Scientist: The target is the bacterial hydrogenase expression/formation protein HupF/C.

Target sequence: MCLAIPGRILELRDDRMALVDMGGITRRVSLDLLEGVGVGDWVTIHVGFAISRIDETEARQTLELLRQIADAMEDPALAGLPVDEPSQAPESRGGPRALR

Starting binder: SREFARRMLRILRRLLRRSRDSGNERAYRIVKRFLDELEYLAEELGYTDEELEEAFAETGFFEYMRAIARAQ

Modelled complex:
């Protein structure tokens, strides 16, 4: 599973741990898998580990996209695409090739 | 829940189309990576909707999404 959430290192702690800001929430994250990162650097986080360095522009864009996904998951009517959906081919439950 | 994968796929495919149509190459690449991952779990590994939900839960994805929604 490669879903990784960007975060900015706020402070370094003992034992290769860091406090990381992930778009408004703070998490404790291990830096054991990375070298050369410090306060202010952007990293991607997976299951409590920083797994790669990411530039600020890509990190902010990723966080914005994750926010859009979160909003759409909370309000399916907004995700229902009132402008685009009515003019498209019928939406099925994804058929066998999507979820089987 | 049975609807999780369908809702997520619908959202990701819409974002992918918008990113392509707007010429935003970075957003397109990011969304495509998420979409490809979800499809891989569902199609190649045969994850059920419950297994997909659990995999996302293990990454902290739902906790993160709820935190973002409340911060607004």
């Amino acid at each position: 599973m490669c879903l990784a959430i960007p975060g900015r290192i706020l402070e370094l702690r003992d034992d290769r741990m860091a406090l990381v800001d992930m778009g408004g929430i703070t998490r404790r994250v291990s830096l054991d898998l990375l070298e050369g990162v410090g306060v202010g650097d952007w990293v991607t986080i997976h299951v409590g580990f920083a797994i790669s360095r990411i530039d600020e522009t890509e990190a902010r864009q990723t966080l914005e996209l994750l926010r859009q996904i979160a909003d759409a998951m909370e309000d399916p009517a907004l995700a229902g695409l009132p402008v685009d959906e009515p003019s498209q081919a019928p939406e099925s439950r994804g058929g066998p090739r999507a979820l089987r | 829940s049975r609807e999780f994968a369908r809702r997520m796929l619908r959202i990701l495919r819409r974002l992918l189309r918008r990113s392509r149509d707007s010429g935003n190459e970075r957003a397109y690449r990011i969304v495509k990576r998420f979409l490809d991952e979800l499809e891989y779990l569902a199609e190649e590994l045969g994850y059920t909707d419950e297994e997909l939900e659990e995999a996302f839960a293990e990454t902290g994805f739902f906790e993160y999404m709820r935190a973002i929604a409340r911060a607004q």

Colleague: All structures and binding changes here come from computation, not from experimental observation.

Scientist: What do the binder replacements Arg17Lys and Glu43Ser do?

Colleague: The design comes out ahead in the prediction and becomes the working design. Neither position, in helices 1 and 2, holds lasting contact with the target before or after. Binder Leu12 newly meets target Ile69, and binder Leu41 meets target Met1, so any benefit seems indirect.

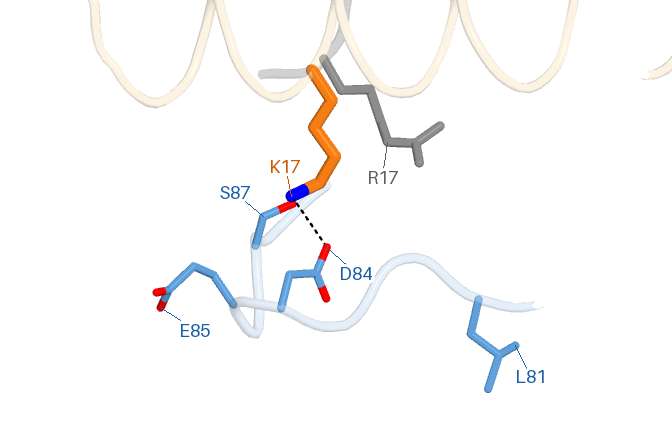
Arg17Lys near target Leu81, Asp84 and Glu85, with the old side chain gray, the new orange and target residues blue. These views use one predicted model apiece and draw its polar contacts as dashes; the description keeps to bonds found in a majority of the models.

Scientist: And Met8Ile with Ser43Glu?

Colleague: That falls far behind in the prediction, with no reliable placement on the target. Met8, in helix 1, normally lies against target Ile69 and Met73, and shorter, branched isoleucine may fit poorly there. Glu43 is accommodated in the starting design, so suspicion leans toward Ile8.

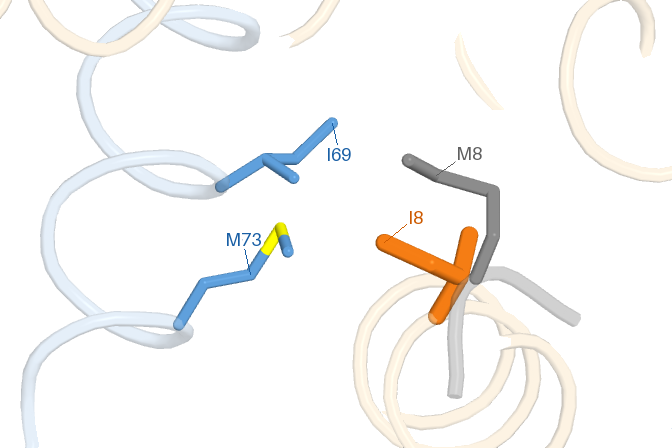
Met8Ile beside target Ile69 and Met73.

Scientist: Suppose Ser43Glu comes with Met65Leu?

Colleague: The score is about level, so neither is kept. In helix 4, Met65 touches target Ala70 and Met73, while leucine touches Leu66 and Ala70, exchanging one hydrophobic partner for another. Position 43 stays off the target, and other contacts come and go.

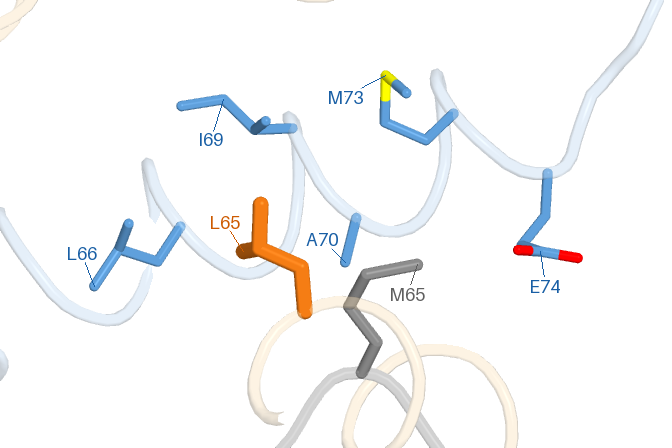
Met65Leu among target Leu66, Ala70 and Met73.

Scientist: How about Ala27Asp with Ser43Glu?

Colleague: The modelled interaction is essentially unchanged, and the working design stays. Ala27, in helix 2, rests against target Gln61 and Leu65. Aspartate keeps the Leu65 contact and accepts a hydrogen bond from Gln61, but binder Thr59 and Phe61 each give up hydrophobic contact, perhaps offsetting it.

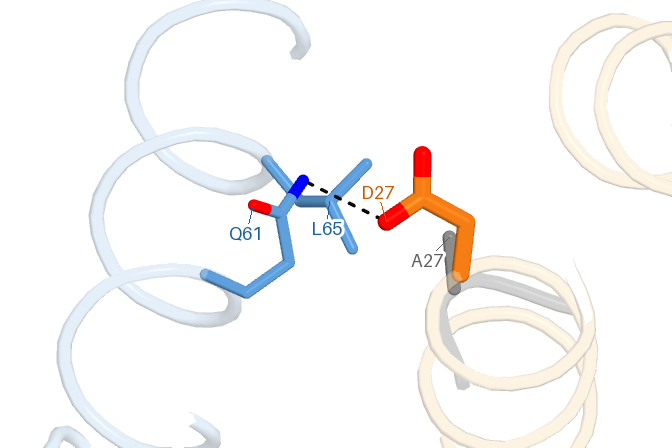
Ala27Asp by target Gln61 and Leu65, with the old binder superimposed on the new pose.

Scientist: What happens with Phe34Ile and Tyr64Ile?

Colleague: The variant is far inferior by the score and has no dependable pose. Phe34, in helix 2, covers target Leu3. Tyr64, in helix 4, contacts target Ile5, Leu63 and Leu66 and hydrogen bonds to the Leu63 backbone. Isoleucine offers neither a broad ring nor a hydroxyl, though either loss could be responsible.

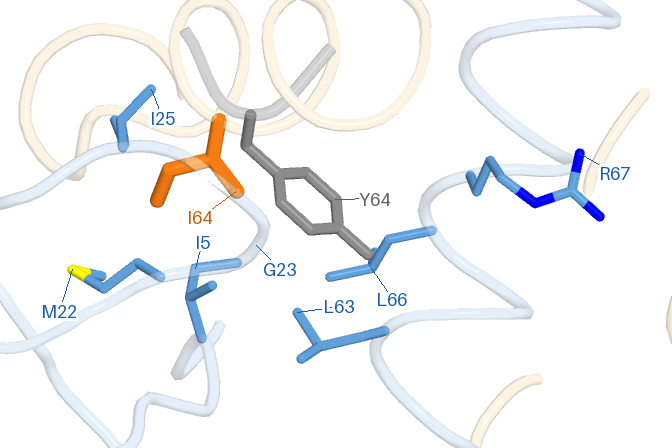
Tyr64Ile among target Ile5, Met22, Leu63 and Leu66.

Scientist: Take Ser22Arg, Ala27Asp and Glu37Tyr together.

Colleague: The modelled interaction gets stronger, and all three enter the working design. Glu37, in helix 2, touches target Met1 and Cys2 and hydrogen bonds to the Cys2 backbone. Tyrosine gives up that bond but extends the contact to Leu3, plausibly suiting this hydrophobic end of the target. Asp27 again bonds to target Gln61, while Arg22 stays clear. The credit cannot be divided.

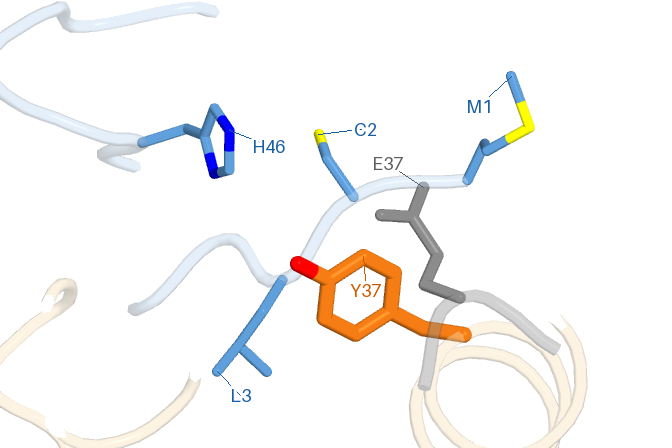
Glu37Tyr beside target Met1, Cys2 and Leu3.

Scientist: From there, what about Ser43Glu with Thr59Ser?

Colleague: It comes out behind in the prediction and is dropped. Threonine and serine both touch target Leu3 from helix 3, and position 43 remains away. Losing threonine's methyl group may loosen the fit, but the contacts show no clear cause.

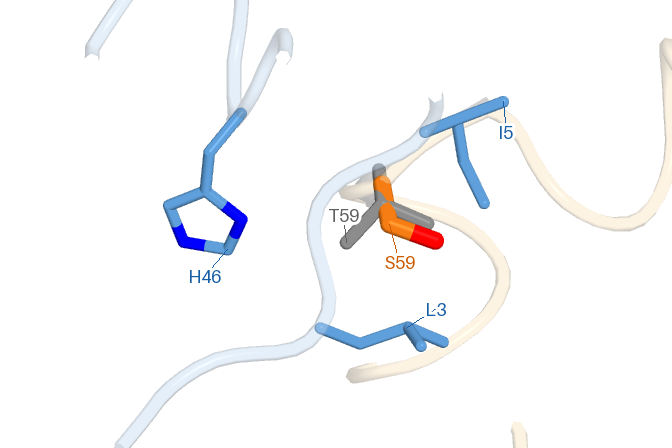
Thr59Ser near target Leu3, Ile5 and His46, with the old binder overlaid on the new pose.

Scientist: How do Leu16Phe, Lys32Glu and Ala67Met fare?

Colleague: They are much inferior by the score, leaving the docking uncertain. Only Ala67, in helix 4, has a regular target partner, Ile25, and methionine could crowd it. The added bulk at 16 or the charge reversal at 32 might instead disturb the binder itself.

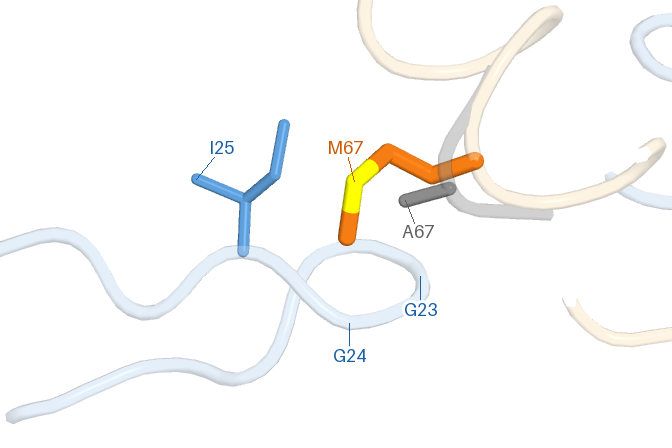
Ala67Met near target Gly23, Gly24 and Ile25, with the variant superimposed on the earlier pose.

Scientist: And Leu35Pro with Ala67Leu?

Colleague: The prediction puts this far behind, without a trustworthy complex. Leucine is another large residue where alanine meets target Ile25. However, proline at 35, a position off the interface, removes a backbone hydrogen bond donor from helix 2 and could be damaging alone.

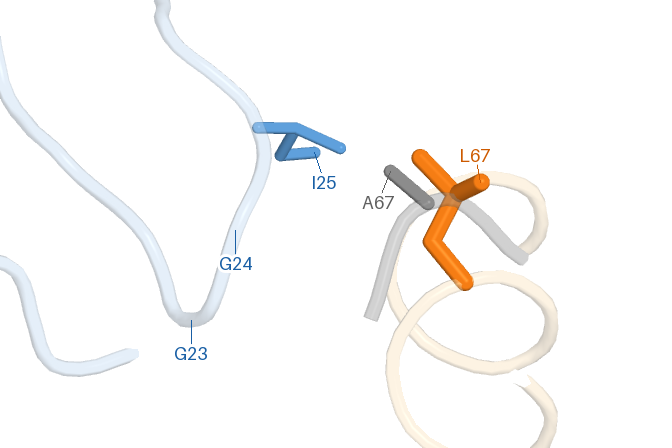
Ala67Leu beside target Gly23, Gly24 and Ile25.

Scientist: What comes of the binder replacements Leu12Met and Glu58Gly?

Colleague: The modelled interaction gets much weaker, and no convincing pose emerges. Leu12 sits against target Ile69, where flexible methionine may fit less snugly. Binder Glu58 has no regular target partner, but glycine could destabilize helix 3. Both explanations remain open.

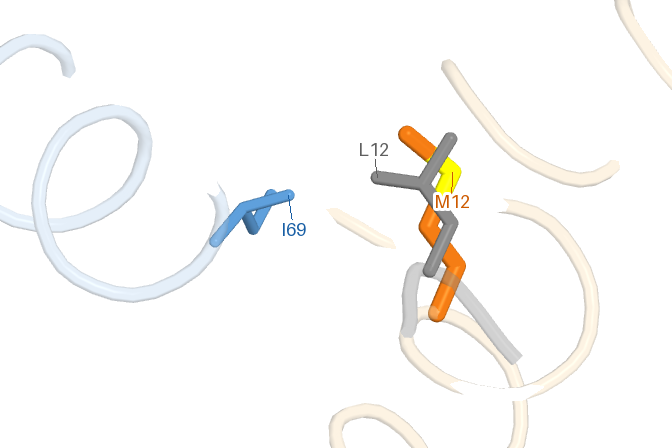
Leu12Met next to target Ile69.

Scientist: Suppose Met8Ile, Ser43Glu and Met65Leu are combined?

Colleague: That is far inferior by the score, with the placement unresolved. Beforehand, Met8 touches target Ile69 and Met73, and Met65 touches target Ala70. The replacements at 43 and 65 are neutral together on an earlier working design, which again suggests that isoleucine is a poor substitute at 8.

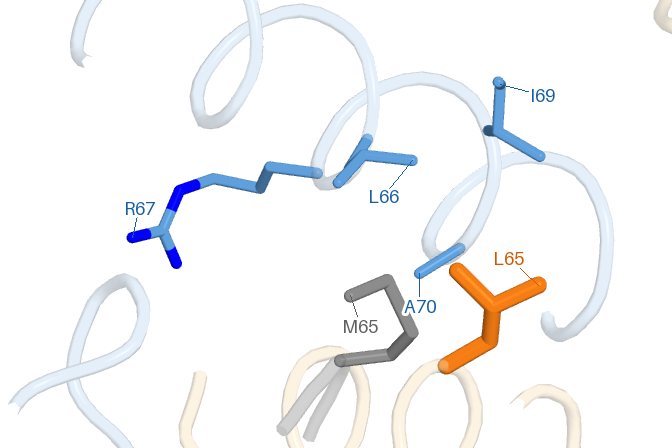
Met65Leu near target Leu66, Ile69 and Ala70.

Scientist: What about Asp27Asn and Tyr64Gly?

Colleague: The pair lands far behind in the prediction and yields no reliable arrangement. Asparagine could in principle preserve the hydrogen bond to target Gln61. Glycine, though, removes the whole side chain that lies against target Met22, Gly23, Leu63 and Leu66, making it the likelier cause.

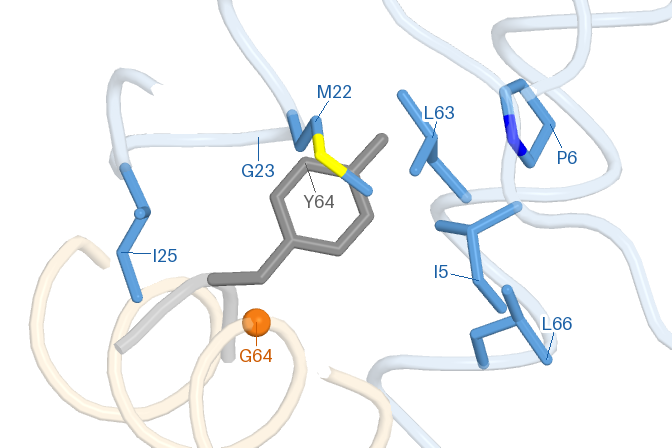
Tyr64Gly among target Met22, Gly23, Leu63 and Leu66.

Scientist: And Lys17Leu, Tyr37Phe and Glu44Gln?

Colleague: The modelled interaction weakens sharply, and the pose becomes doubtful. Phenylalanine retains the ring that meets target Met1, Cys2 and Leu3, Lys17 only grazes target Glu85, and Glu44 is off the interface. These contacts don't explain so large a drop.

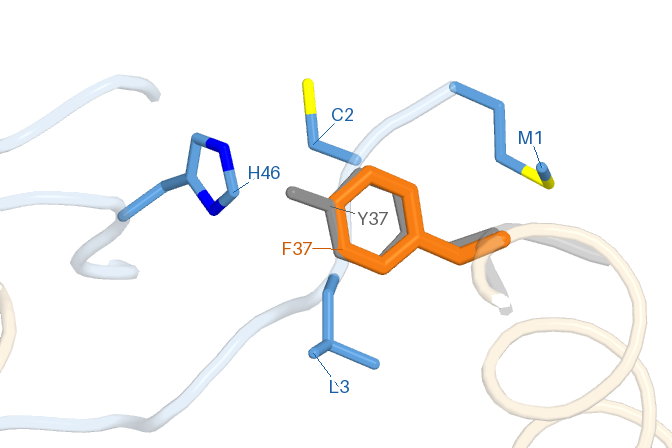
Tyr37Phe by target Met1, Cys2, Leu3 and His46.

Scientist: Where do Arg18Glu, Leu35Met and Tyr40His lead?

Colleague: Far behind in the prediction, with no credible docking. Arg18, in helix 1, hydrogen bonds to target Gln68 and leans on Pro82. Shorter, negatively charged glutamate probably cannot do the same. Positions 35 and 40 lack steady target partners but could matter to the fold.

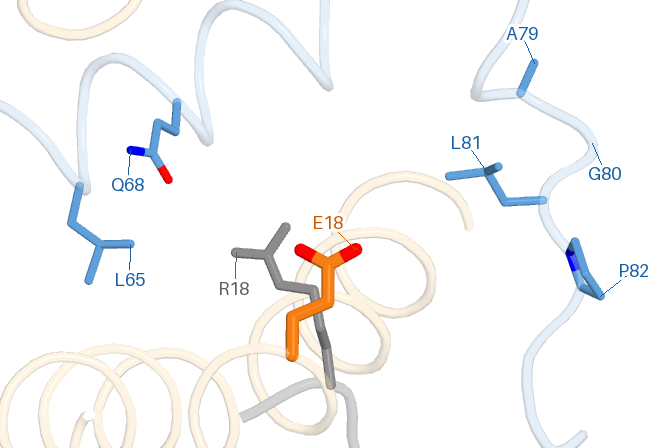
Arg18Glu near target Gln68, Leu81 and Pro82.

Scientist: How about Tyr28Phe with Ser43Asn?

Colleague: The score is much the same, and neither is adopted. Both helix 2 positions remain off the interface, which may be why these mild changes are tolerated. Binder Tyr64 loses touch with target Gly23 at no evident cost.

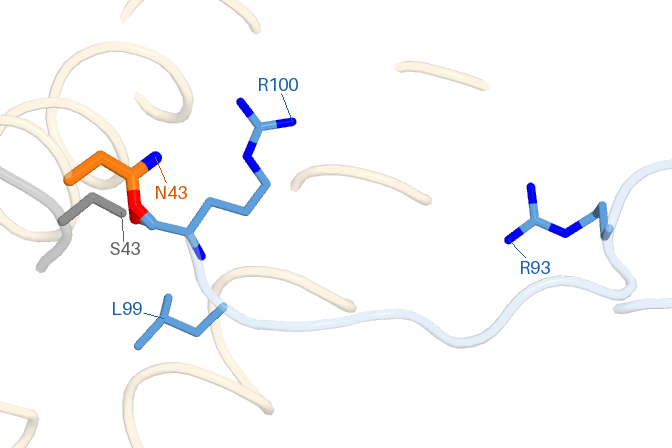
Ser43Asn with target Arg93, Leu99 and Arg100.

Scientist: What do Ile30Leu and Asp36Ser do?

Colleague: They make the modelled interaction much weaker, with no settled pose. Ile30, in helix 2, nestles among target Glu58, Gln61, Thr62 and Leu65. Leucine is the same size but branches differently, so shape may matter here. Asp36 is off the interface, though its replacement cannot be excluded as the cause.

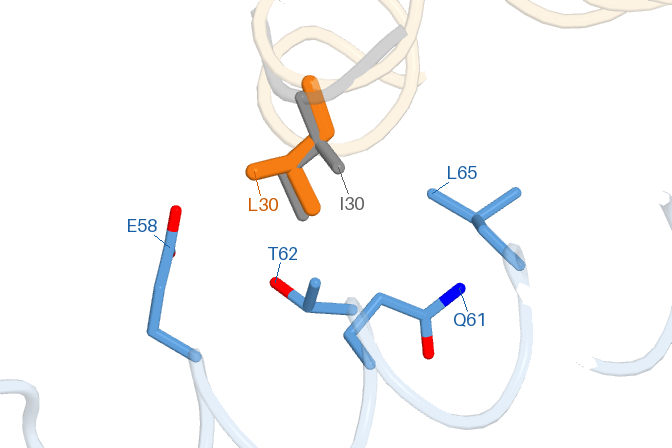
Ile30Leu among target Glu58, Gln61, Thr62 and Leu65, with the variant overlaid on the earlier pose.

Scientist: Consider Leu12His, Arg20Gln and Lys32Pro.

Colleague: By the score this is greatly inferior, and its position on the target is uncertain. Histidine puts a polar ring where Leu12 meets hydrophobic target Ile69. Positions 20 and 32 make no lasting target contact, but proline could break helix 2.

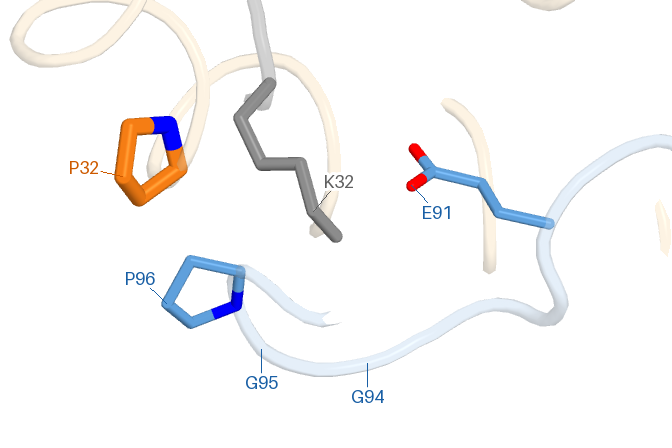
Lys32Pro with target Glu91, Gly94 and Pro96, the variant superimposed on the earlier pose.

Scientist: And Arg26Asn, Glu39Asp and Tyr40Gln?

Colleague: They come out far behind in the prediction, lacking a dependable pose. Arg26, in helix 2, lies along target Glu58 and Gln61 and forms a salt bridge with that glutamate. Asparagine has neither its charge nor its reach. The other two sit away from the target, and their share is unknown.

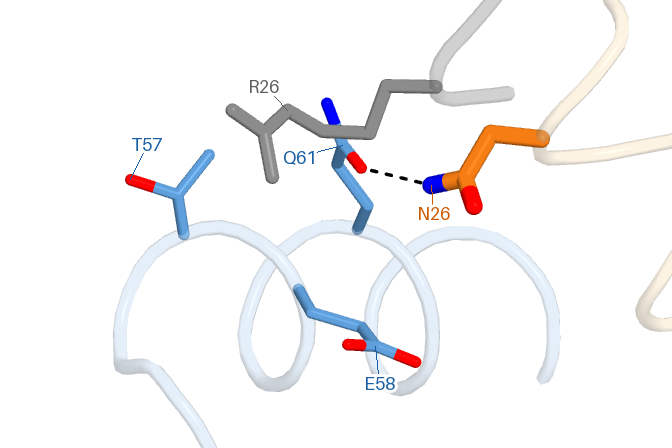
Arg26Asn beside target Thr57, Glu58 and Gln61.

Scientist: What happens with Ala55His and Met65Leu?

Colleague: The modelled interaction gets much stronger, and both join the working design. Position 55, in helix 3, stays off the target, and binder Leu65 touches target Ala70 just as methionine does. The pose shifts, however. Binder Ile68 gains target Ile25 and Leu66, while Tyr64 leaves target Gly23, Leu63 and Leu66 and hydrogen bonds to the Met22 backbone. Helix 4 may be seated better, but neither replacement is tested alone, and Met65Leu brings no gain in its earlier combinations.

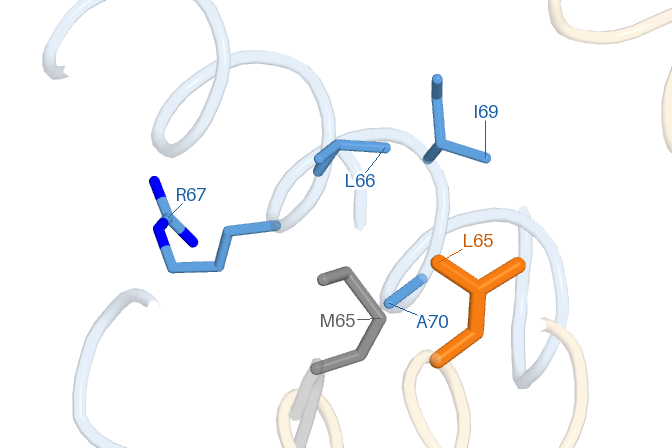
Met65Leu beside target Leu66, Arg67, Ile69 and Ala70.

Scientist: Which design is best overall?

Colleague: That one, far ahead of the start in the prediction and with a confidently modelled interface. It carries Arg17Lys, Ser22Arg, Ala27Asp, Glu37Tyr, Glu43Ser, Ala55His and Met65Leu.

Its sequence is: SREFARRMLRILRRLLKRSRDRGNERDYRIVKRFLDYLEYLASELGYTDEELEEHFAETGFFEYLRAIARAQ

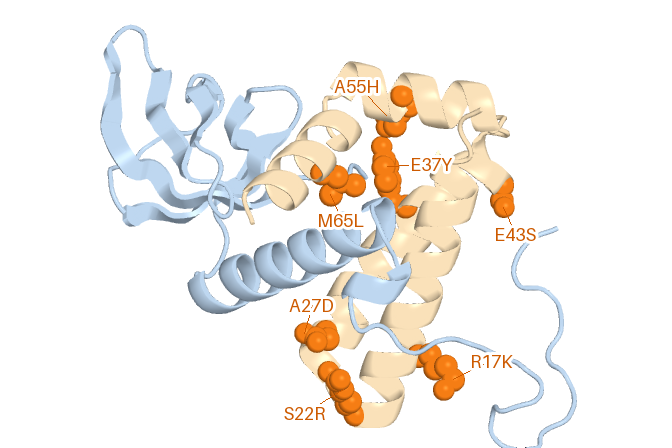
The whole final complex, with the target pale blue, the binder pale orange and side chains differing from the start as orange spheres.

Scientist: So what does this target want from a binder?

Colleague: The predictions favor a closely fitted hydrophobic face. In binder helix 1, Phe4, Met8, Ile11 and Leu12 cover the patch around target Ile69 and Met73. In helix 2, branched Ile30 fits by target Thr62 and Leu65, while aromatic Phe34 and Tyr37 meet target Leu3. Helix 4 supplies rings at 61 and 64 for target Ile5, a small Ala67 by target Ile25, and aliphatic Leu65 and Ile68 by target Ala70.

Around that face, they favor complementary polar groups: binder Arg26, Arg29 and Arg33 for target Glu58, binder Glu63 for target Arg27, and hydrogen bonds from binder Arg18 and Asp27 to target Gln68 and Gln61.

They discourage isoleucine at 8 most clearly. Removing the rings at 34 and 64, reshaping 12 or 30, enlarging 67, losing the arginines at 18 and 26, and putting proline or glycine inside helices also look risky, though each is seen only alongside other replacements.